Student: What surface does this binder cover on its target, the DM13 domain-containing protein from Cloeon dipterum?

Tutor: A patch of strands and loops, where aliphatic and aromatic side chains lie beside charged ones. The 70-residue minibinder lays two helices against it. All structures and binding effects here are computed predictions, not measurements.

Student: The target sequence is: MGEWQIASGGSVPDNAFRAGSDGNPVYVIKAWHEGDLLPGKLASGSAYVPYGGAEIKKDDYEVLLGSNYSWVGHHPSAPLPGNVVPGGQTASGETLYIAHVSIDGVDVIGKFHPSNGKAYIPYFGKELHYENYEILVRN

The starting binder is: QALPPTPAERELEAMIEILDAIYDALVEAERQEGDDDDEVRRARQRAIDITNDMYVIAYRRLDLLRRARQ

Predicted structure:
Amino acid sequence: MGEWQIASGGSVPDNAFRAGSDGNPVYVIKAWHEGDLLPGKLASGSAYVPYGGAEIKKDDYEVLLGSNYSWVGHHPSAPLPGNVVPGGQTASGETLYIAHVSIDGVDVIGKFHPSNGKAYIPYFGKELHYENYEILVRN
Amino acid sequence: QALPPTPAERELEAMIEILDAIYDALVEAERQEGDDDDEVRRARQRAIDITNDMYVIAYRRLDLLRRARQ
């Protein structure tokens, strides 16, 4: 279980978990959208979540705190690790997890949706789909 | 920033448009194909993954070019 702090307007708490880089620090966030609580990213002063095929900007969000986390490789047919960090939930109550993909030195954060069997990553207006990704666990 | 795109930016924008079209077609095919065997489904997902990677690379380069002009 992660510890989260409410933030807004692109602000980042002092002890935010540094999840990666896209040339600047990338952080893990979660934010409400259309009844879902969605994992996503904060990068370059803006928070984004993946929803409905799109990258959605959120002005209000929660930021994951601390440093006692690891990324582990995951794919949809693998069991979830016992120490997986919950990152949110769908409006129907299904837990969403925190997913990460690194491409050409760019780290992007989004959601893993178990029933859909996909990780969804917000990037420049789109929601990108992956079946190979990393999932956040607590050490 | 009212400047028109440079030729390099226009080329990247055109590549992104093609990638968007490919991605949308792949995702639409995924939604409509309920009974594909595992080989076909995995091949489609590999194509989606490759398209995603190209999209990320192209947009990162376009973003760097746009920032250099500001």

Each trial changes the working design, the best so far. Does the first, with N52L and D53L, make a better binder?

Tutor: It is predicted to be a poorer one. In the second helix, Asn52 lies against the target's Leu128 and Tyr130 and hydrogen-bonds to its His129 backbone, while Asp53 touches its Ile103. Leucines might seem suited to such hydrophobic neighbours, but the pair yields no reliable pose, so neither can be singled out.

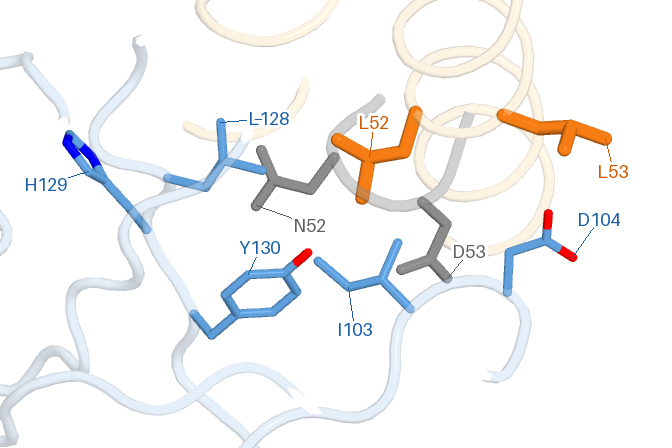
N52L and D53L near the target's Ile103, Leu128, His129 and Tyr130, with old side chains gray, new ones orange and target residues blue. Throughout, dashed lines are the polar contacts of just the one model drawn; the text counts only contacts that most of the models share.

Student: Would Y55E with V56L destabilise the complex?

Tutor: Yes, it likely would. The binder's Tyr55 rests on the target's Tyr123, Lys126 and Leu128 and bonds to the Phe124 backbone; its Val56 meets the target's Ile103 and Tyr123. The variant cannot be placed confidently. Replacing a ring with a charge in this oily region may be costly, though both swaps could contribute.

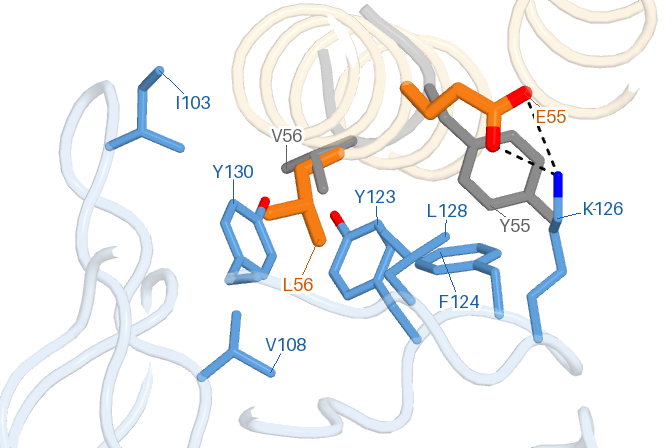
Y55E and V56L by the target's Ile103, Tyr123, Lys126 and Leu128.

Student: What does R41Q do to binding?

Tutor: It leaves predicted binding about unchanged. Arg41, in the second helix, forms a salt bridge with the target's Glu131, while glutamine finds no lasting partner. That bridge appears dispensable.

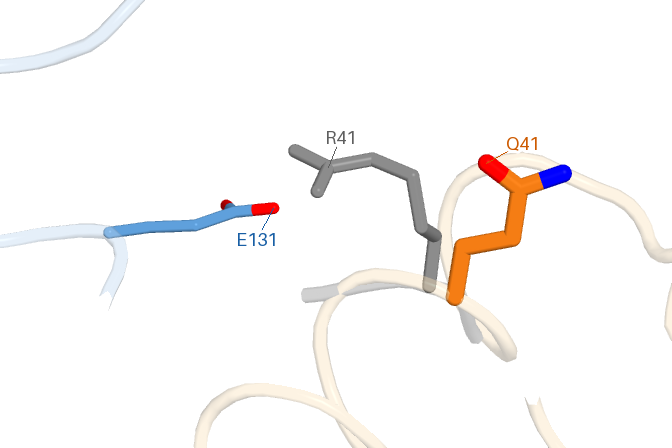
R41Q beside the target's Glu131.

Student: Is the version with D49E and Y59Q a better binder?

Tutor: Yes, far better in the prediction, and it becomes the working design. The binder's Asp49 only grazes the target. Glutamate, one carbon longer, lies against the target's Tyr130 and hydrogen-bonds to its Glu131 backbone and Asn132. Further along the helix, Gln59 keeps the tyrosine's contacts with the target's Tyr123 and Phe124. Glutamate's reach is a plausible explanation, but the swaps come together.

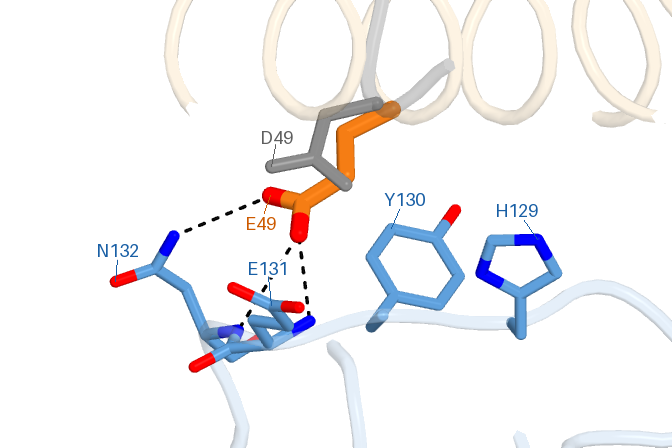
D49E by the target's Tyr130, Glu131 and Asn132.

Student: Would you expect E30D to destabilise the complex?

Tutor: Yes, the complex is likely less stable. Glu30, in the first helix, pairs with the target's Lys118 and hydrogen-bonds to its His129. The shorter aspartate keeps only the salt bridge, though that difference may not fully explain the drop.

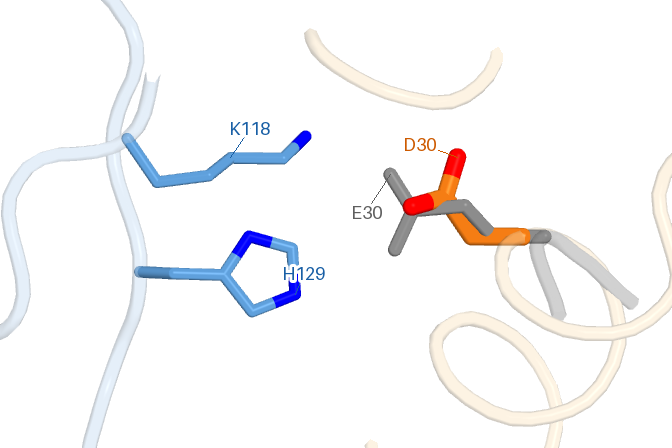
E30D near the target's Lys118 and His129.

Student: Explain what R60H does.

Tutor: It enhances predicted binding and is carried forward. The binder's Arg60 touches the target's Val106 and bonds to the backbone of its Asp22. Histidine gives up that bond and nestles against both residues. Perhaps a compact ring suits this spot better than a long, flexible chain.

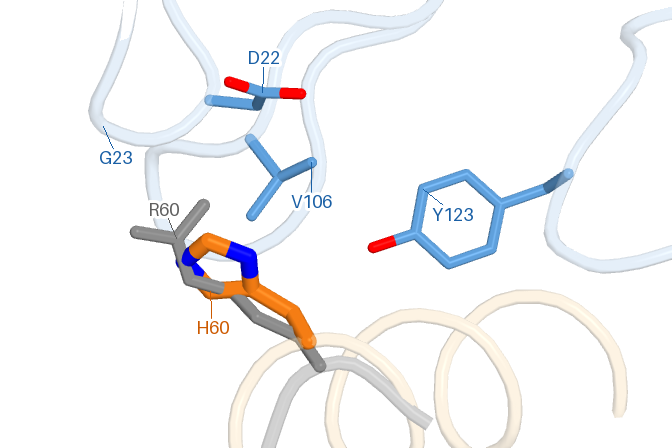
R60H near the target's Asp22 and Val106.

Student: Do E49T, V56N and H60F make a better binder?

Tutor: No, a far poorer one is predicted, with no dependable pose. Threonine probably cannot match Glu49's reach to the target's Glu131 and Asn132. Asparagine puts a polar group where Val56 meets the target's Ile103, Val106 and Tyr123, and phenylalanine is larger than His60. Any of these might be responsible.

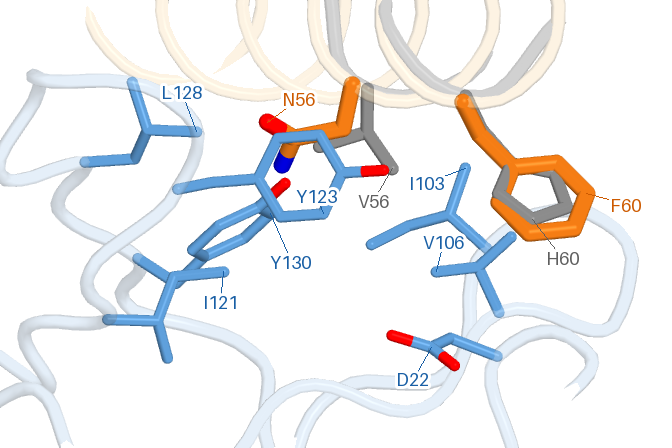
V56N and H60F laid onto the earlier design's pose, near the target's Ile103, Val106 and Tyr123.

Student: Would D20S with A21G destabilise the complex?

Tutor: No, stability likely stays the same. In the first helix, Ser20 loses aspartate's salt bridge to the target's Lys126, but the binder's Asp24 takes up that pairing, perhaps compensating. Position 21 has no steady contact either way.

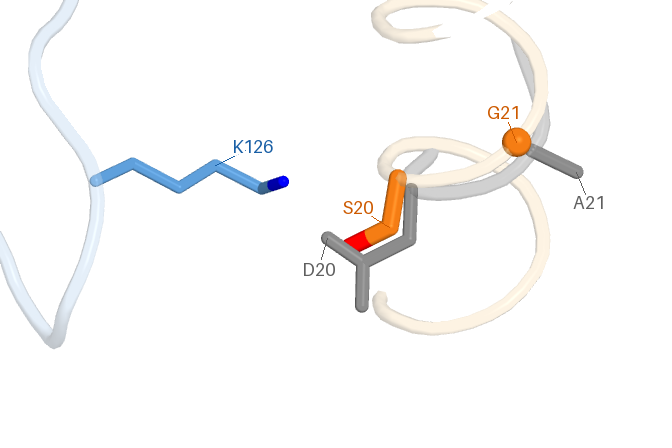
D20S and A21G near the target's Lys126.

Student: What do N52S and H60R do?

Tutor: Predicted binding is essentially unchanged, so the working design stays. Ser52 still touches the target's Leu128 and Tyr130, without asparagine's bond to the His129 backbone. Arg60 keeps the target's Val106 but loses its Asp22. Since histidine beats arginine in isolation, serine may be offsetting a loss.

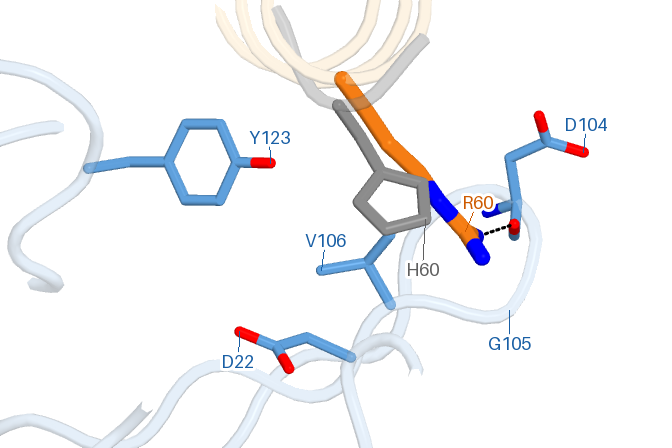
H60R near the target's Asp22 and Val106.

Student: Is the binder better with V27D, N52A and V56I?

Tutor: Yes, it is predicted to be better, and all three swaps are kept. In the first helix, Asp27 hydrogen-bonds to the target's His129, where valine has no steady contact by this stage. Ala52 retains the target's Leu128 and Tyr130 without the backbone bond. Ile56 adds the target's Leu128 to valine's partners, Ile103, Val106 and Tyr123. Fuller hydrophobic packing may help, but no swap earns the credit alone.

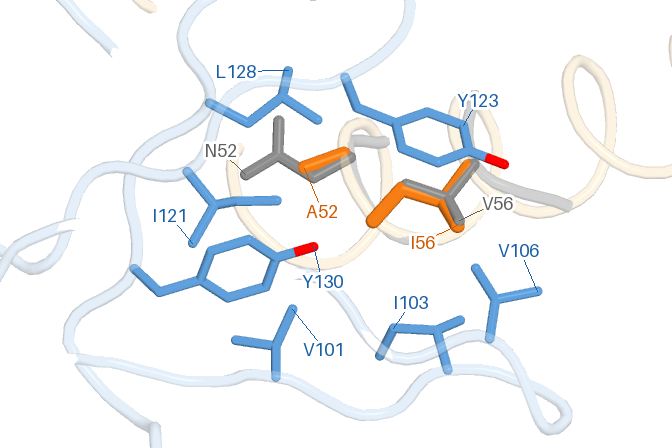
V56I and N52A among the target's Ile103, Val106, Tyr123, Leu128 and Tyr130.

Student: Would E30Q with I57V destabilise the complex?

Tutor: No, its stability is expected to hold, though neither swap is adopted. Gln30 loses both of glutamate's partners, the target's Lys118 and His129, and Val57 only brushes the target's Ile103 and Asp104, where isoleucine rests. The binder's Gln45 picks up a bond to that histidine. Still, the contacts don't explain why this is tolerated when E30D is not.

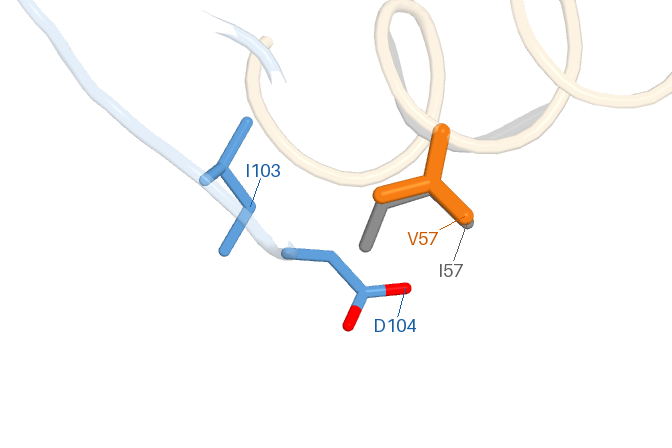
I57V beside the target's Ile103 and Asp104.

Student: What does I56L do to binding?

Tutor: It impairs predicted binding. Leucine keeps the target's Ile103, Val106 and Tyr123 but misses its Leu128. The two side chains are isomers, so shape probably matters: isoleucine branches nearer the backbone and seems to fit this hollow better.

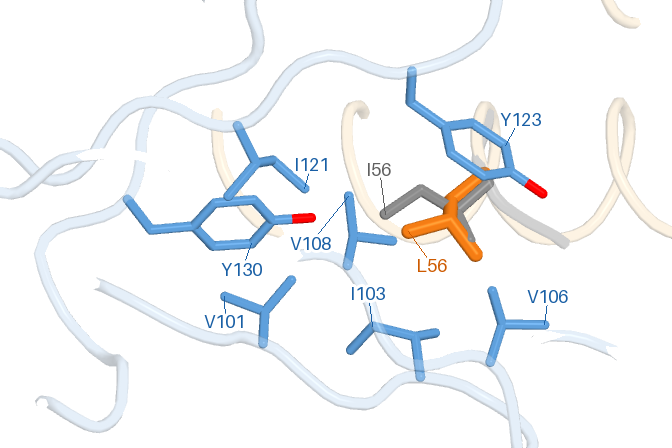
I56L among the target's Ile103, Val106 and Tyr123.

Student: Do A2S, A52N and Q59Y give a better binder?

Tutor: No, the prediction is poorer. Position 2, in a binder loop, stays clear of the target. Asn52 regains the bond to the target's His129 backbone, while the binder's Tyr23 loses its own bond there. Tyr59 touches the target's Phe124 but, unlike glutamine, misses Tyr123. Restoring one hydrogen bond apparently guarantees nothing, though the cause isn't isolated.

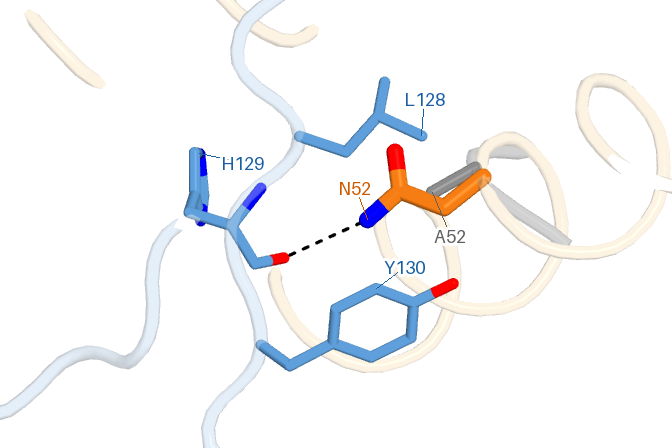
A52N by the target's Leu128, His129 and Tyr130.

Student: Would D27S, R41K and I48V destabilise the complex?

Tutor: No, stability likely stays level. Ser27 loses aspartate's bond to the target's His129, but the binder's Tyr23 gains one, and Val48 touches that histidine as isoleucine does. Lys41 loses both arginine's bridge to the target's Glu131 and its unfavourable closeness to Lys118. These exchanges may cancel.

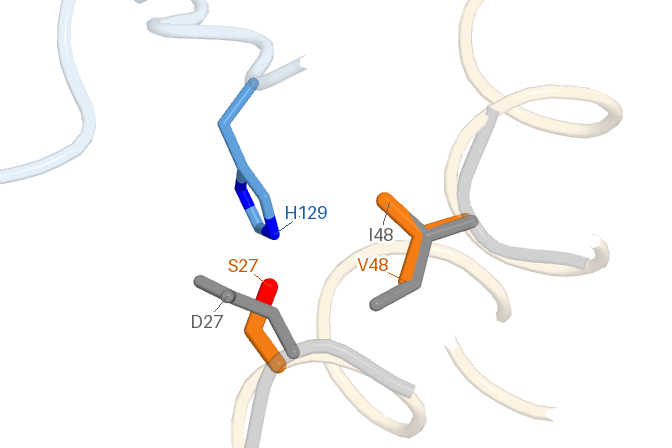
I48V and D27S near the target's His129.

Student: Explain the effect of Q45M with I50A.

Tutor: Modelled binding is about the same. Met45 trades glutamine's hydrogen bond to the target's Lys118 for packing against it, and still touches Glu131. Position 50 has no steady contact before or after. The bond seems replaceable.

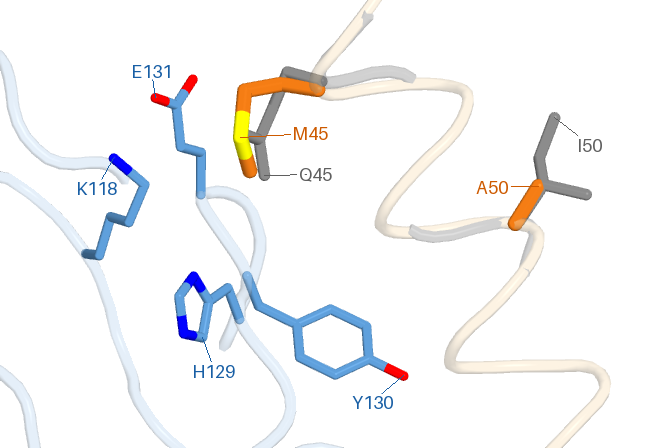
Q45M and I50A near the target's Lys118 and Glu131.

Student: Is the version with Y55I, I56V and H60R a better binder?

Tutor: No, it is predicted to be poorer. Ile55 keeps only the target's Lys126, giving up tyrosine's contacts with Tyr123, Leu128 and the Phe124 backbone. Val56 also loses the target's Leu128, while Arg60 touches its Val106 as histidine does. Thinner central packing is a plausible cause, but arginine may contribute.

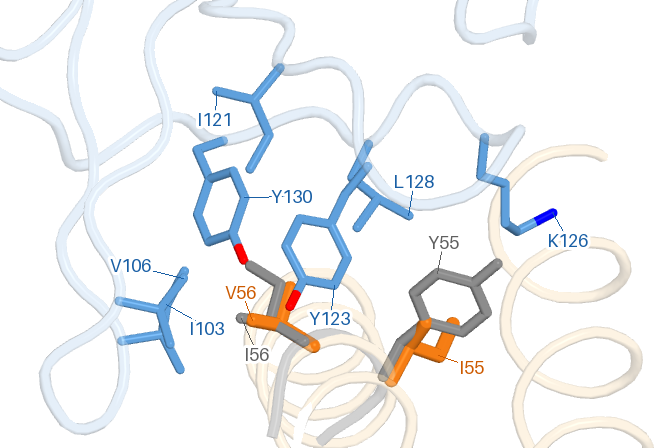
I56V and Y55I near the target's Tyr123, Lys126 and Leu128.

Student: Would E30K with A52Q destabilise the complex?

Tutor: Yes, it likely would. Lys30 loses glutamate's bonds and sets a positive charge near the target's Lys118. Gln52 keeps alanine's partners and bonds to the target's His129 backbone, while the binder's Tyr23 again loses that bond. Repulsion, crowding or both could be responsible.

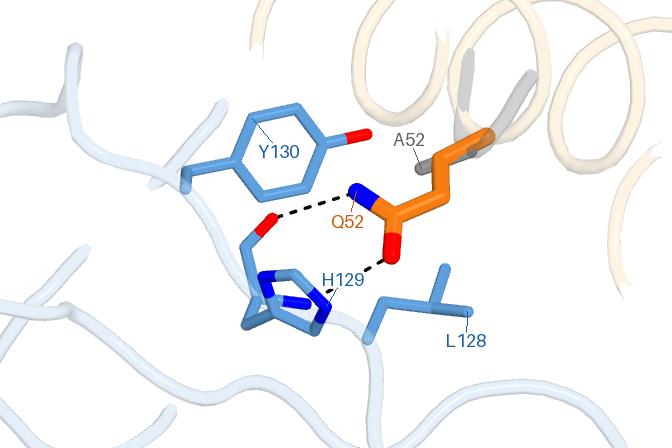
A52Q by the target's Leu128, His129 and Tyr130.

Student: What does Q59A do?

Tutor: It leaves predicted binding much as it is, and glutamine stays. Alanine still touches the target's Tyr123 and Phe124, so the amide appears unnecessary.

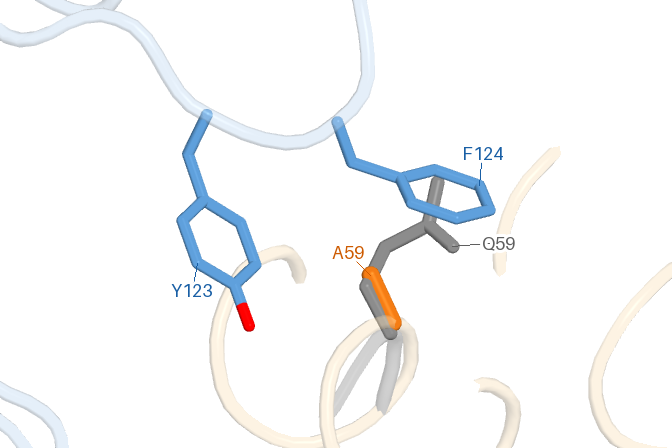
Q59A beside the target's Tyr123 and Phe124.

Student: Which design is best overall?

Tutor: The one carrying V27D, D49E, N52A, V56I, Y59Q and R60H. It has a confidently modelled interface and is predicted to bind far better than the start.

Its sequence is: QALPPTPAERELEAMIEILDAIYDALDEAERQEGDDDDEVRRARQRAIEITADMYIIAQHRLDLLRRARQ

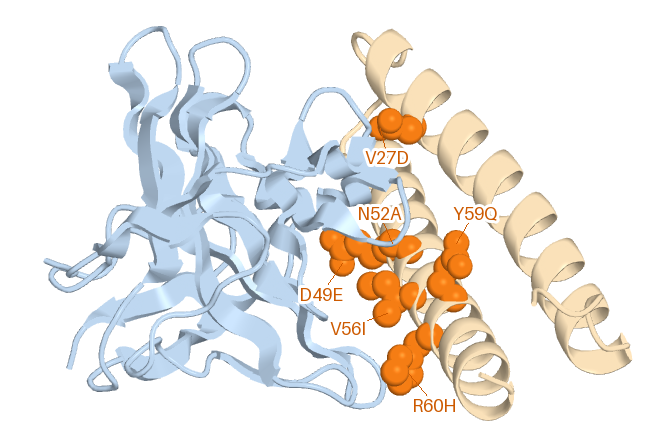
The final complex, with the target pale blue, the binder pale orange and side chains that differ from the start as orange spheres.

Student: So what does this target want from a binder?

Tutor: The predictions favor a closely fitted second helix. They prefer isoleucine to leucine at binder position 56, against the target's Ile103, Val106, Tyr123 and Leu128, and histidine to arginine at 60. With less certainty, since these swaps come in groups, they favor tyrosine at 55, a small residue at 52, and glutamate at 49 reaching the target's Glu131 backbone and Asn132. Position 59 accepts glutamine or alanine.

Around that centre, they favor acidic side chains facing the target's Lys118 and Lys126, although individual bonds from binder positions 20, 27, 41 and 45 look expendable. They argue against aspartate at 30 and, more tentatively, against lysine there, larger residues at 52, loss of the ring at 55 and a polar side chain at 56.